Side-chain requirements for a minibinder against a putative HicB family nuclease

A protein surface that mixes carboxylates with exposed hydrophobic groups poses a chemical problem: a partner must cover the nonpolar patches without stranding the neighboring charges away from water. The site considered here, on the putative HicB family RNase H-like nuclease from Bacillota, is of this kind, with an acidic helix lying beside a β-sheet. All structures and effects on binding described below are computational estimates that have not been tested by experiment.

The target sequence, which may represent one domain of the protein, is: MRALMEKNLEYYLGLEYTMVIRHVMEDTGNYYYGKYVELEGCQSTADTIEELIKNLEEVKQDHIEIKLEFGDPIPEPRELPSGNIMLRMPKTLHRDLIDNAEREGVSLNQYILYKLSGKAK

The starting design, an 88-residue minibinder, is: MSLVRTSRGDYYVRVRRLRRSPEPKFIVTVMTDRGRLVFSRAFTIDEMREFLRTGEDVHLQPSGDLTPEDWTRIIRQALEDAEALLAQ

Predicted structure:
């Protein structure tokens, strides 16, 4: 059963790809150029931003459909990390963190987050 | 989908009309013979004709080693395909 592992067109179109738009000024005229950062080669131009966005959405769909058809890898936009990390630290630092968290009446995790957020004194 | 032979090998060219554009615009997609997408861009007929007339378009230099002559062959095929779609 591989249905849970398959990523289809609908899956990719639901991802938040990063659109970059640049106003281009040339001797022959000004226009807008746009691309999706994660989708190499997926680009368009237009005279207005509104037209550019519409064009890029259609180009993106076509871009992904073609990659699926030919089995070309499809990059995904960056996702936020899980927020979970594993730390190794000196035993004395670990003890200090435990003691300080207890003194402050918070969990070790809460105390570490406090120190990392730049509010430590 | 059309096959175009270039100095760098065979490329596939696909042309599809944009459905949401009030004027006829076409997505021109270029792929290597191994299926790697090199380029996707919307063109009007006039934009393709202008490229063929002048040989200049600042955004026709995506990744890849295609020569200007190879791009001319690719865009000529794309124009023919786009005109055929308009005739439908």
């Amino acid at each position: 059963m591989r249905a849970l592992m398959e990523k289809n067109l609908e899956y990719y179109l639901g991802l938040e790809y990063t659109m970059v738009i640049r106003h281009v000024m040339e001797d022959t005229g000004n226009y807008y150029y746009g691309k999706y950062v994660e989708l190499e080669g997926c680009q368009s131009t237009a005279d207005t931003i509104e037209e550019l966005i519409k064009n890029l959405e259609e180009v993106k769909q076509d871009h992904i459909e073609i990659k699926l058809e030919f089995g070309d890898p499809i990059p995904e936009p960056r996702e936020l990390p899980s927020g979970n990390i594993m730390l190794r630290m000196p035993k004395t630092l670990h003890r200090d963190l435990i003691d300080n968290a207890e003194r402050e009446g918070v969990s070790l995790n809460q105390y570490i987050l406090y120190k990392l957020s730049g509010k430590a004194k | 989908m059309s096959l175009v032979r270039t100095s760098r090998g065979d490329y596939y060219v696909r042309v599809r009309r944009l459905r949401r554009s009030p004027e006829p615009k076409f997505i021109v997609t270029v792929m290597t013979d191994r299926g790697r997408l090199v380029f996707s861009r919307a063109f009007t007929i006039d934009e393709m004709r202008e490229f063929l007339r002048t040989g200049e378009d600042v955004h026709l230099q995506p990744s890849g080693d295609l020569t200007p002559e190879d791009w001319t062959r690719i865009i000529r095929q794309a124009l023919e395909d786009a005109e055929a779609l308009l005739a439908q």

In the starting model, the binder's sheet lies against the target helix that runs from about E51 to F70, and its fourth strand pairs with the target backbone at G41 and Q43. Every mutation is in the binder. Each step is compared with the reference, meaning the best design up to that point, which is initially the starting design.

The first step is S40M. Serine 40, in the binder's fourth strand, makes the backbone hydrogen bonds to target G41 and Q43. The predicted result is that binding holds steady, and the reference is unchanged. Methionine rests against target V59, D62 and H63, but the backbone pairing is no longer seen. Elsewhere, binder K25 gains a hydrogen bond to the backbone of target T45, and binder M31 leaves target I66. The gains and losses may roughly cancel.

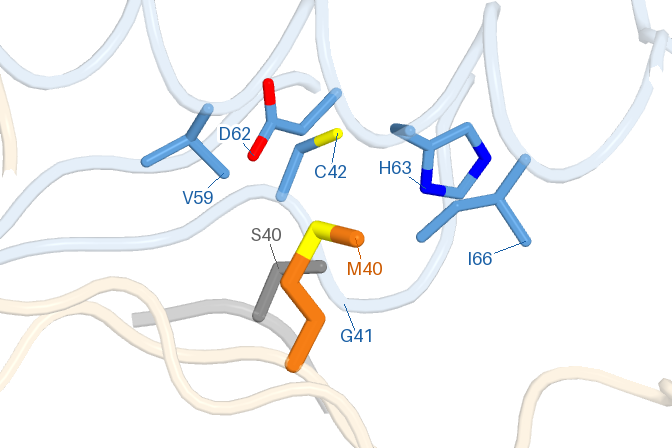
S40M near target G41, C42, V59, D62, H63 and I66, with the old side chain in gray, the new one in orange and target residues in blue. In every panel, a dashed line is a polar contact in that particular model; the text follows the consensus of the predictions, so the two can differ.

R16E/V58I alters a second-strand arginine that forms salt bridges with target E58 and D62, and a loop valine that touches target E26. The pair pushes predicted binding downward and is set aside. The variant cannot be placed reliably on the target. A glutamate facing two carboxylates is the likelier cause, although the mutations are not separated.

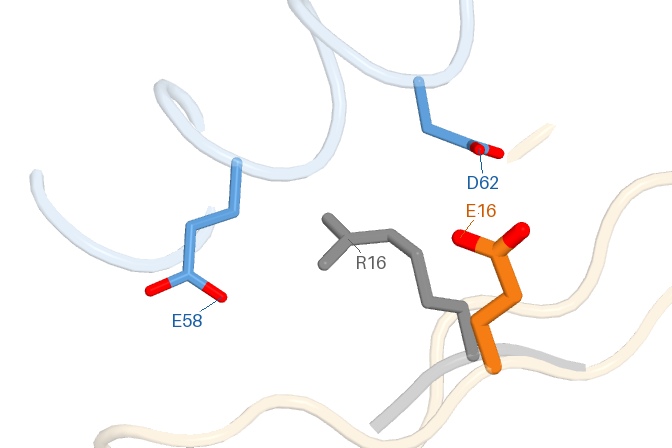
R16E with target E58 and D62.

L18M replaces a loop leucine lying against N55 and E58 of the target helix. In this variant, modeled recognition of the target is improved, and it becomes the reference. Methionine keeps the same partners, while binder R14 gains a salt bridge to target E69. The longer, more flexible side chain may settle better against the helix, but the local contacts do not establish this.

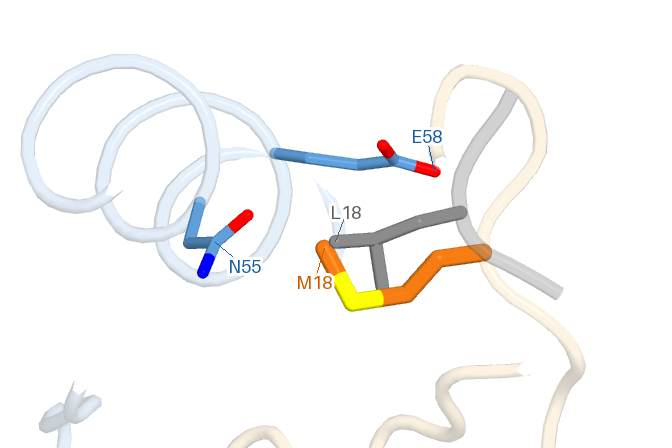
L18M with target N55 and E58.

R16Q/R20Y removes two arginines. Binder R16 now lies against target D62 and forms a salt bridge with it, whereas R20, in a loop, only grazes target E58. When the pair is introduced into the reference, predicted binding declines sharply, and it is rejected. No dependable binding mode emerges. Both variants that lose R16 fare poorly, which suggests that its charge matters, though each carries a second mutation.

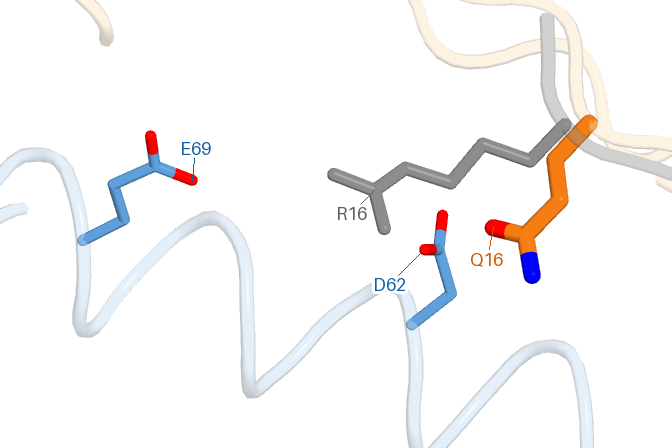
R16Q with target D62 and E69.

M31L changes a third-strand methionine in contact with target F70, at the end of the helix. The computed outcome is essentially unchanged binding, so methionine stays. Leucine also meets F70, and binder R20 recovers a backbone hydrogen bond to target E58. Either nonpolar side chain seems adequate beside this aromatic ring.

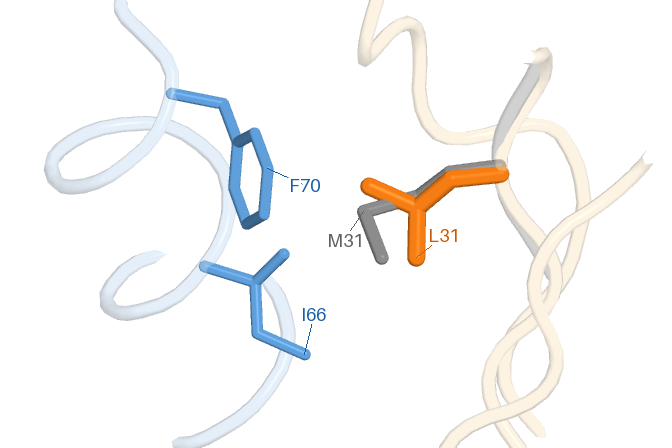
M31L with target I66 and F70.

I27L/S40G involves two central strand positions. Binder I27 sits against target E58, V59 and D62, while S40 pairs with the target backbone at G41 and Q43 and hydrogen-bonds to target H63. Together the mutations drive predicted binding far downward and are discarded. The model finds no convincing placement. Leucine changes the shape of the helix contact, and glycine removes a hydroxyl and may loosen the strand, but this step cannot apportion the loss.

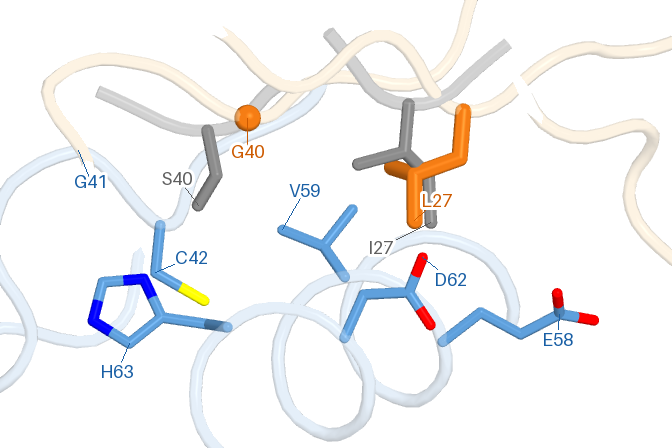
S40G and I27L with target G41, C42, E58, V59, D62 and H63.

R36E reverses the charge of a loop residue at the margin of the site, in faint contact with target D72. Predicted recognition is poorer than in the reference, which is retained. The glutamate is just as lightly engaged with D72. Because electrostatic forces act beyond direct contact, repulsion from this acidic surface is a reasonable explanation.

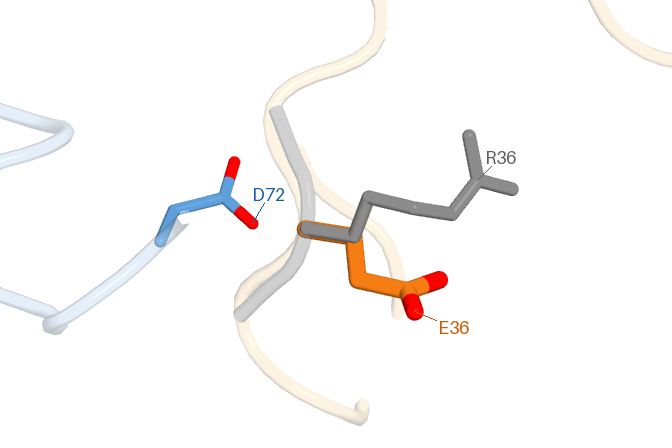
R36E with target D72.

R20Y/F39N combines a change at the loop arginine that brushes target E58 with one at a fourth-strand phenylalanine resting on target Q43. With these mutations, modeled binding holds steady, and neither is adopted. Tyrosine remains marginal at E58, and asparagine exchanges the ring's contact for a hydrogen bond to Q43. The tolerance of R20Y here points toward R16Q as the main liability in R16Q/R20Y.

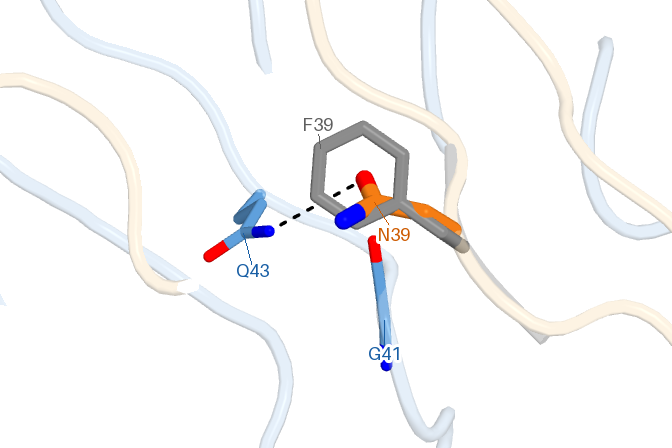
F39N with target G41 and Q43.

I27L is next made alone, at the third-strand position that meets target E58, V59 and D62. The prediction is that binding deteriorates severely, and isoleucine stays. Leucine keeps V59 and D62 but loses E58. More distant contacts also disappear: binder M1 with target F70, binder L37 with target D72, and binder F39 with target Q43. Isoleucine branches at the β-carbon, which suits a strand and holds its bulk near the backbone, so moving the branch outward may unseat the whole sheet. This mutation could by itself account for the result of I27L/S40G.

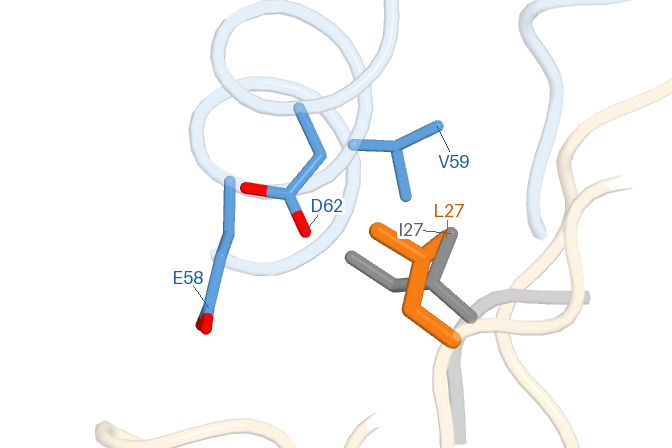
I27L with target E58, V59 and D62.

R36K returns to the arginine at the fringe of target D72. It moves predicted binding in neither direction and is not carried forward. Lysine makes similarly slight contact, and binder R16 picks up a salt bridge to target E65. Taken with R36E, this suggests that the charge at this position matters more than the group bearing it.

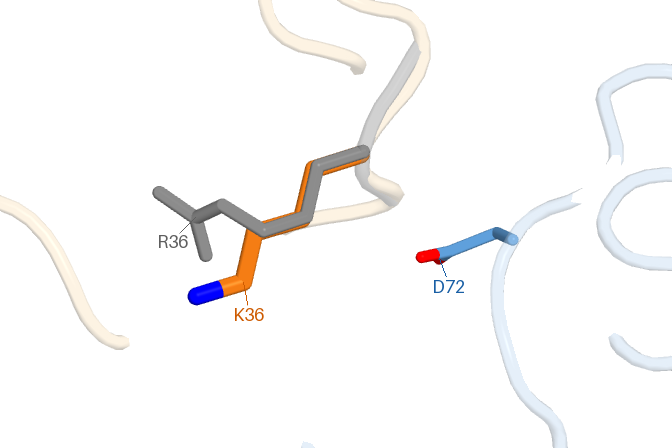
R36K with target D72.

M18D/I27M replaces the methionine against target N55 and E58 and the isoleucine against target E58, V59 and D62. Computed recognition is far poorer than in the reference, and the variant is dropped. Its position on the target is undetermined. Aspartate would bring a negative charge close to E58, and methionine lacks the β-branch of isoleucine, so either could be responsible.

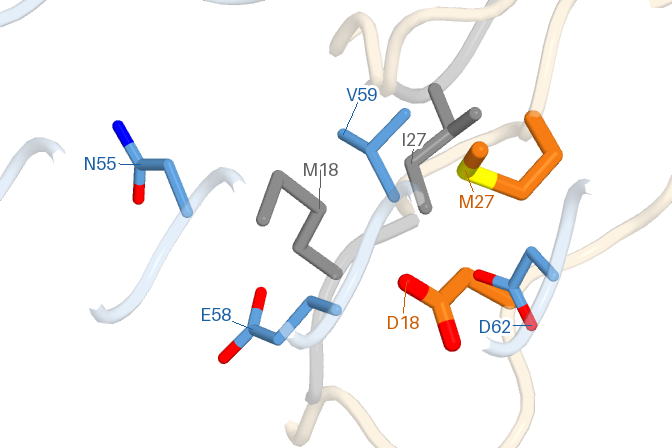
I27M and M18D with target N55, E58, V59 and D62.

R14H/L37K acts on the end of the site nearest target I66. Binder R14, in the second strand, covers I66 and forms a salt bridge with target E69. Binder L37, in a loop, nestles among target H63, I66 and K67, with a backbone hydrogen bond to target D72. When both are replaced, predicted binding falls steeply, and the reference stands. No trustworthy complex is obtained. Histidine is short and mostly neutral, a poor substitute in a salt bridge, while lysine would put a charge on a nonpolar patch beside K67. Their separate effects are unknown.

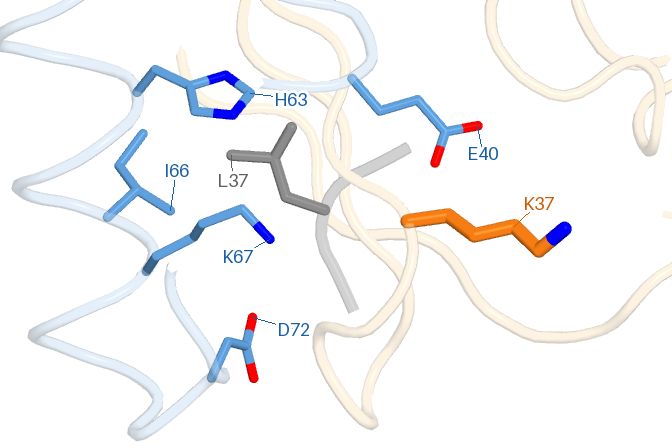
L37K with target E40, H63, I66, K67 and D72.

M18S/R19H changes adjacent loop residues, the methionine lying on target N55 and E58 and an arginine whose backbone hydrogen-bonds to E58. The modeled result is weaker binding, and the pair is not kept. Serine forms a hydrogen bond to E58, while histidine retains only a glancing contact with it. The new bond apparently does not make up for the lost nonpolar cover, backbone bond and positive charge.

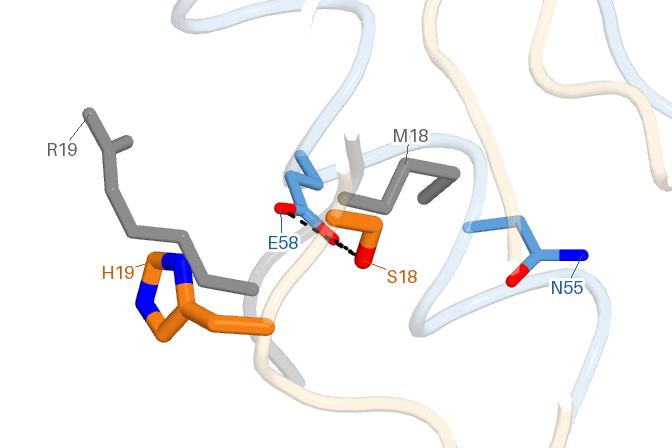
M18S and R19H with target N55 and E58.

I27Y/R36L substitutes the isoleucine facing target E58, V59 and D62 and the peripheral arginine near target D72. The pair pushes predicted binding strongly downward and is rejected. The variant has no well-defined docking arrangement. A tyrosine ring is probably too large for a space that tolerates even leucine poorly, although losing the charge at position 36 may contribute.

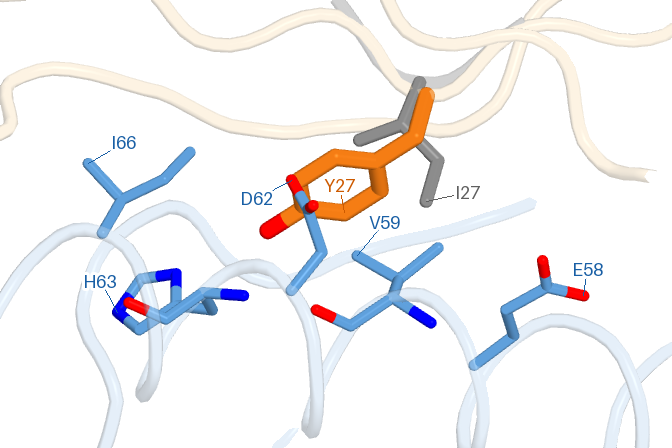
I27Y with target E58, V59, D62, H63 and I66, the variant being superimposed on the pose of the earlier design.

A42G/H59P addresses the side of the binder that faces the target sheet. Alanine 42, in the fourth strand, lightly touches target Q43, S44 and V59. Histidine 59, in a loop, hydrogen-bonds to target Y31, lies against target Y33 and makes a backbone hydrogen bond to Q43. Predicted recognition is poorer than in the reference, so both residues stay. Glycine remains loosely engaged, adding a slight contact with target T45, while proline merely skims Q43. Proline has neither a polar ring nor a backbone NH, which may explain the lost bonds, and glycine may also destabilize the strand.

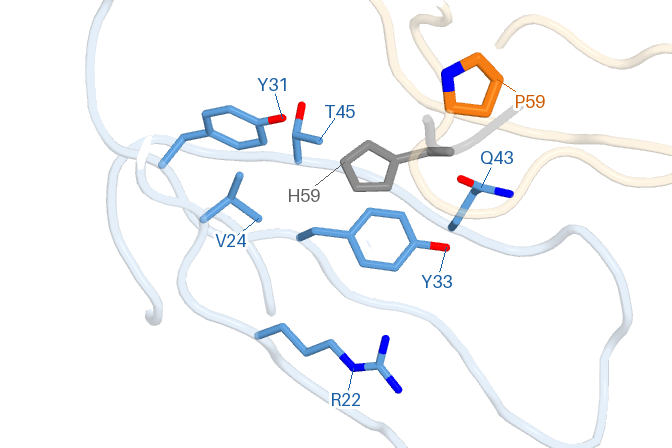
H59P with target R22, V24, Y31, Y33, Q43 and T45.

L3R/R41A pairs a first-strand leucine that has no persistent target contact with a fourth-strand arginine lying against target Q43. When these mutations are introduced, predicted binding improves, and the variant becomes the reference. Arginine 3 makes no stable contact either, and alanine still meets Q43. The nearby loop shifts, however: binder H59 leaves target Y31 and Y33, while binder Q61 settles against Y33 and forms a backbone hydrogen bond to Q43. Binder R16 also gains a salt bridge to target E65. The smaller residue at 41 may make room for this arrangement, but neither mutation can be credited alone.

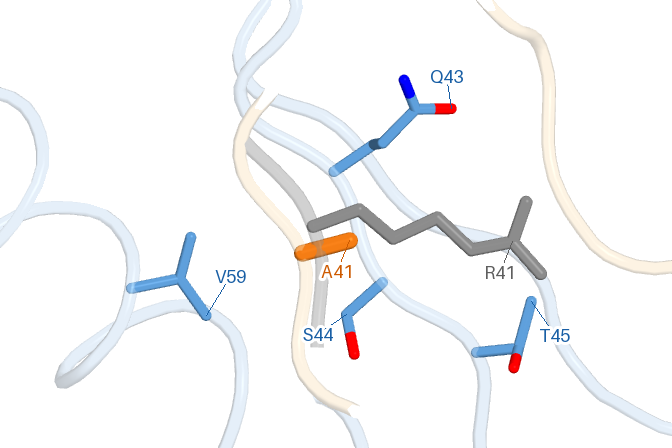
R41A with target Q43, S44, T45 and V59.

L60F/S63T lies in that same binder loop, where L60 rests on target S44 and T45 and S63 is in slight contact with target E40. The computed outcome is stronger binding, and this variant becomes the reference. Phenylalanine only brushes target Q43, and threonine is similarly marginal at target G41 and Q43. These contacts do not explain the gain, which might instead reflect a better-supported loop conformation.

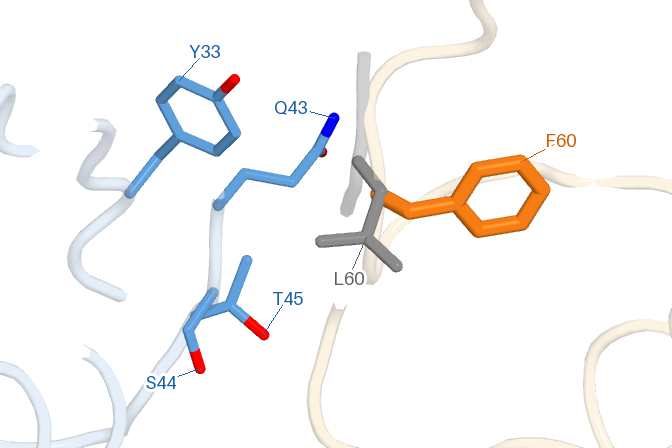
L60F with target Y33, Q43, S44 and T45.

H59P is then made alone, in a reference where the histidine has just a faint contact with target T45. It pushes predicted binding downward and is not retained. Proline grazes target Y31, Y33 and T45, but the neighboring binder V58 loses both its backbone hydrogen bond and its nonpolar contact with Y31. Both variants containing this proline lose contacts with Y31, suggesting that its constrained backbone does not suit the loop.

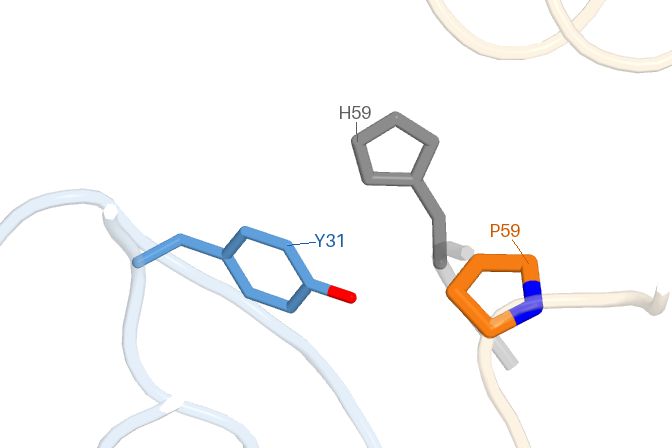
H59P with target Y31, the old binder being superimposed on the new pose.

P22A changes a loop proline that makes no sustained contact with the target. Modeled recognition is about equal to that of the reference, which is kept. Alanine likewise stays clear of the target, and the loop does not appear to depend on proline's rigidity here.

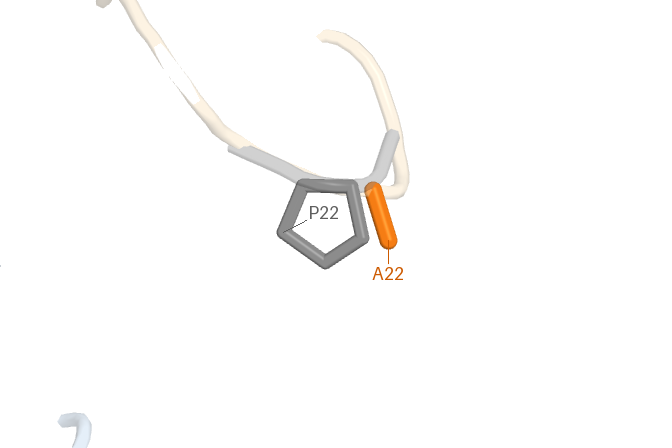
P22A, with no target residue close enough to be drawn.

The best design overall is therefore L3R/L18M/R41A/L60F/S63T. Its interface is modeled with confidence, and its predicted binding is far better than that of the starting design.

Its sequence is: MSRVRTSRGDYYVRVRRMRRSPEPKFIVTVMTDRGRLVFSAAFTIDEMREFLRTGEDVHFQPTGDLTPEDWTRIIRQALEDAEALLAQ

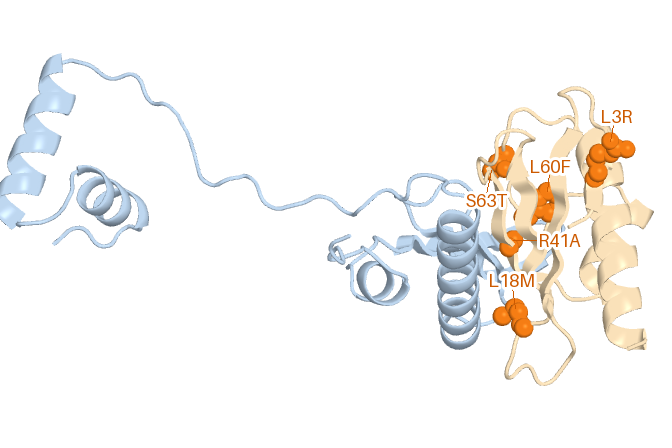
The final complex, with the target in pale blue, the binder in pale orange and side chains that differ from the start as orange spheres.

For this target, the predictions favor a nonpolar surface against the helix, bordered by positive charge. The clearest preference is for isoleucine at binder position 27, against target E58, V59 and D62. Methionine is favored over leucine at 18, beside target N55 and E58, and either serves at 31, against target F70. Leucine 37 covers target H63, I66 and K67, although it is never varied alone. Around these residues, binder R14, R16 and K25 pair with target E69, D62 and E51, respectively. Position 36, whose arginine reaches target E40 in the final model, accepts either arginine or lysine.

Along the target sheet, the favored design retains backbone pairing between binder S40 and target G41 and Q43, while binder V58 and Q61 lie against target Y31 and Y33. It carries alanine at 41 together with arginine at 3, and phenylalanine at 60 together with threonine at 63, each supported only as a pair. The predictions argue against reshaping position 27, placing an acid at 36 or putting proline at 59. Less directly, they also disfavor removing the charge at 14 or 16, introducing a charge at 37 or using a small polar residue at 18.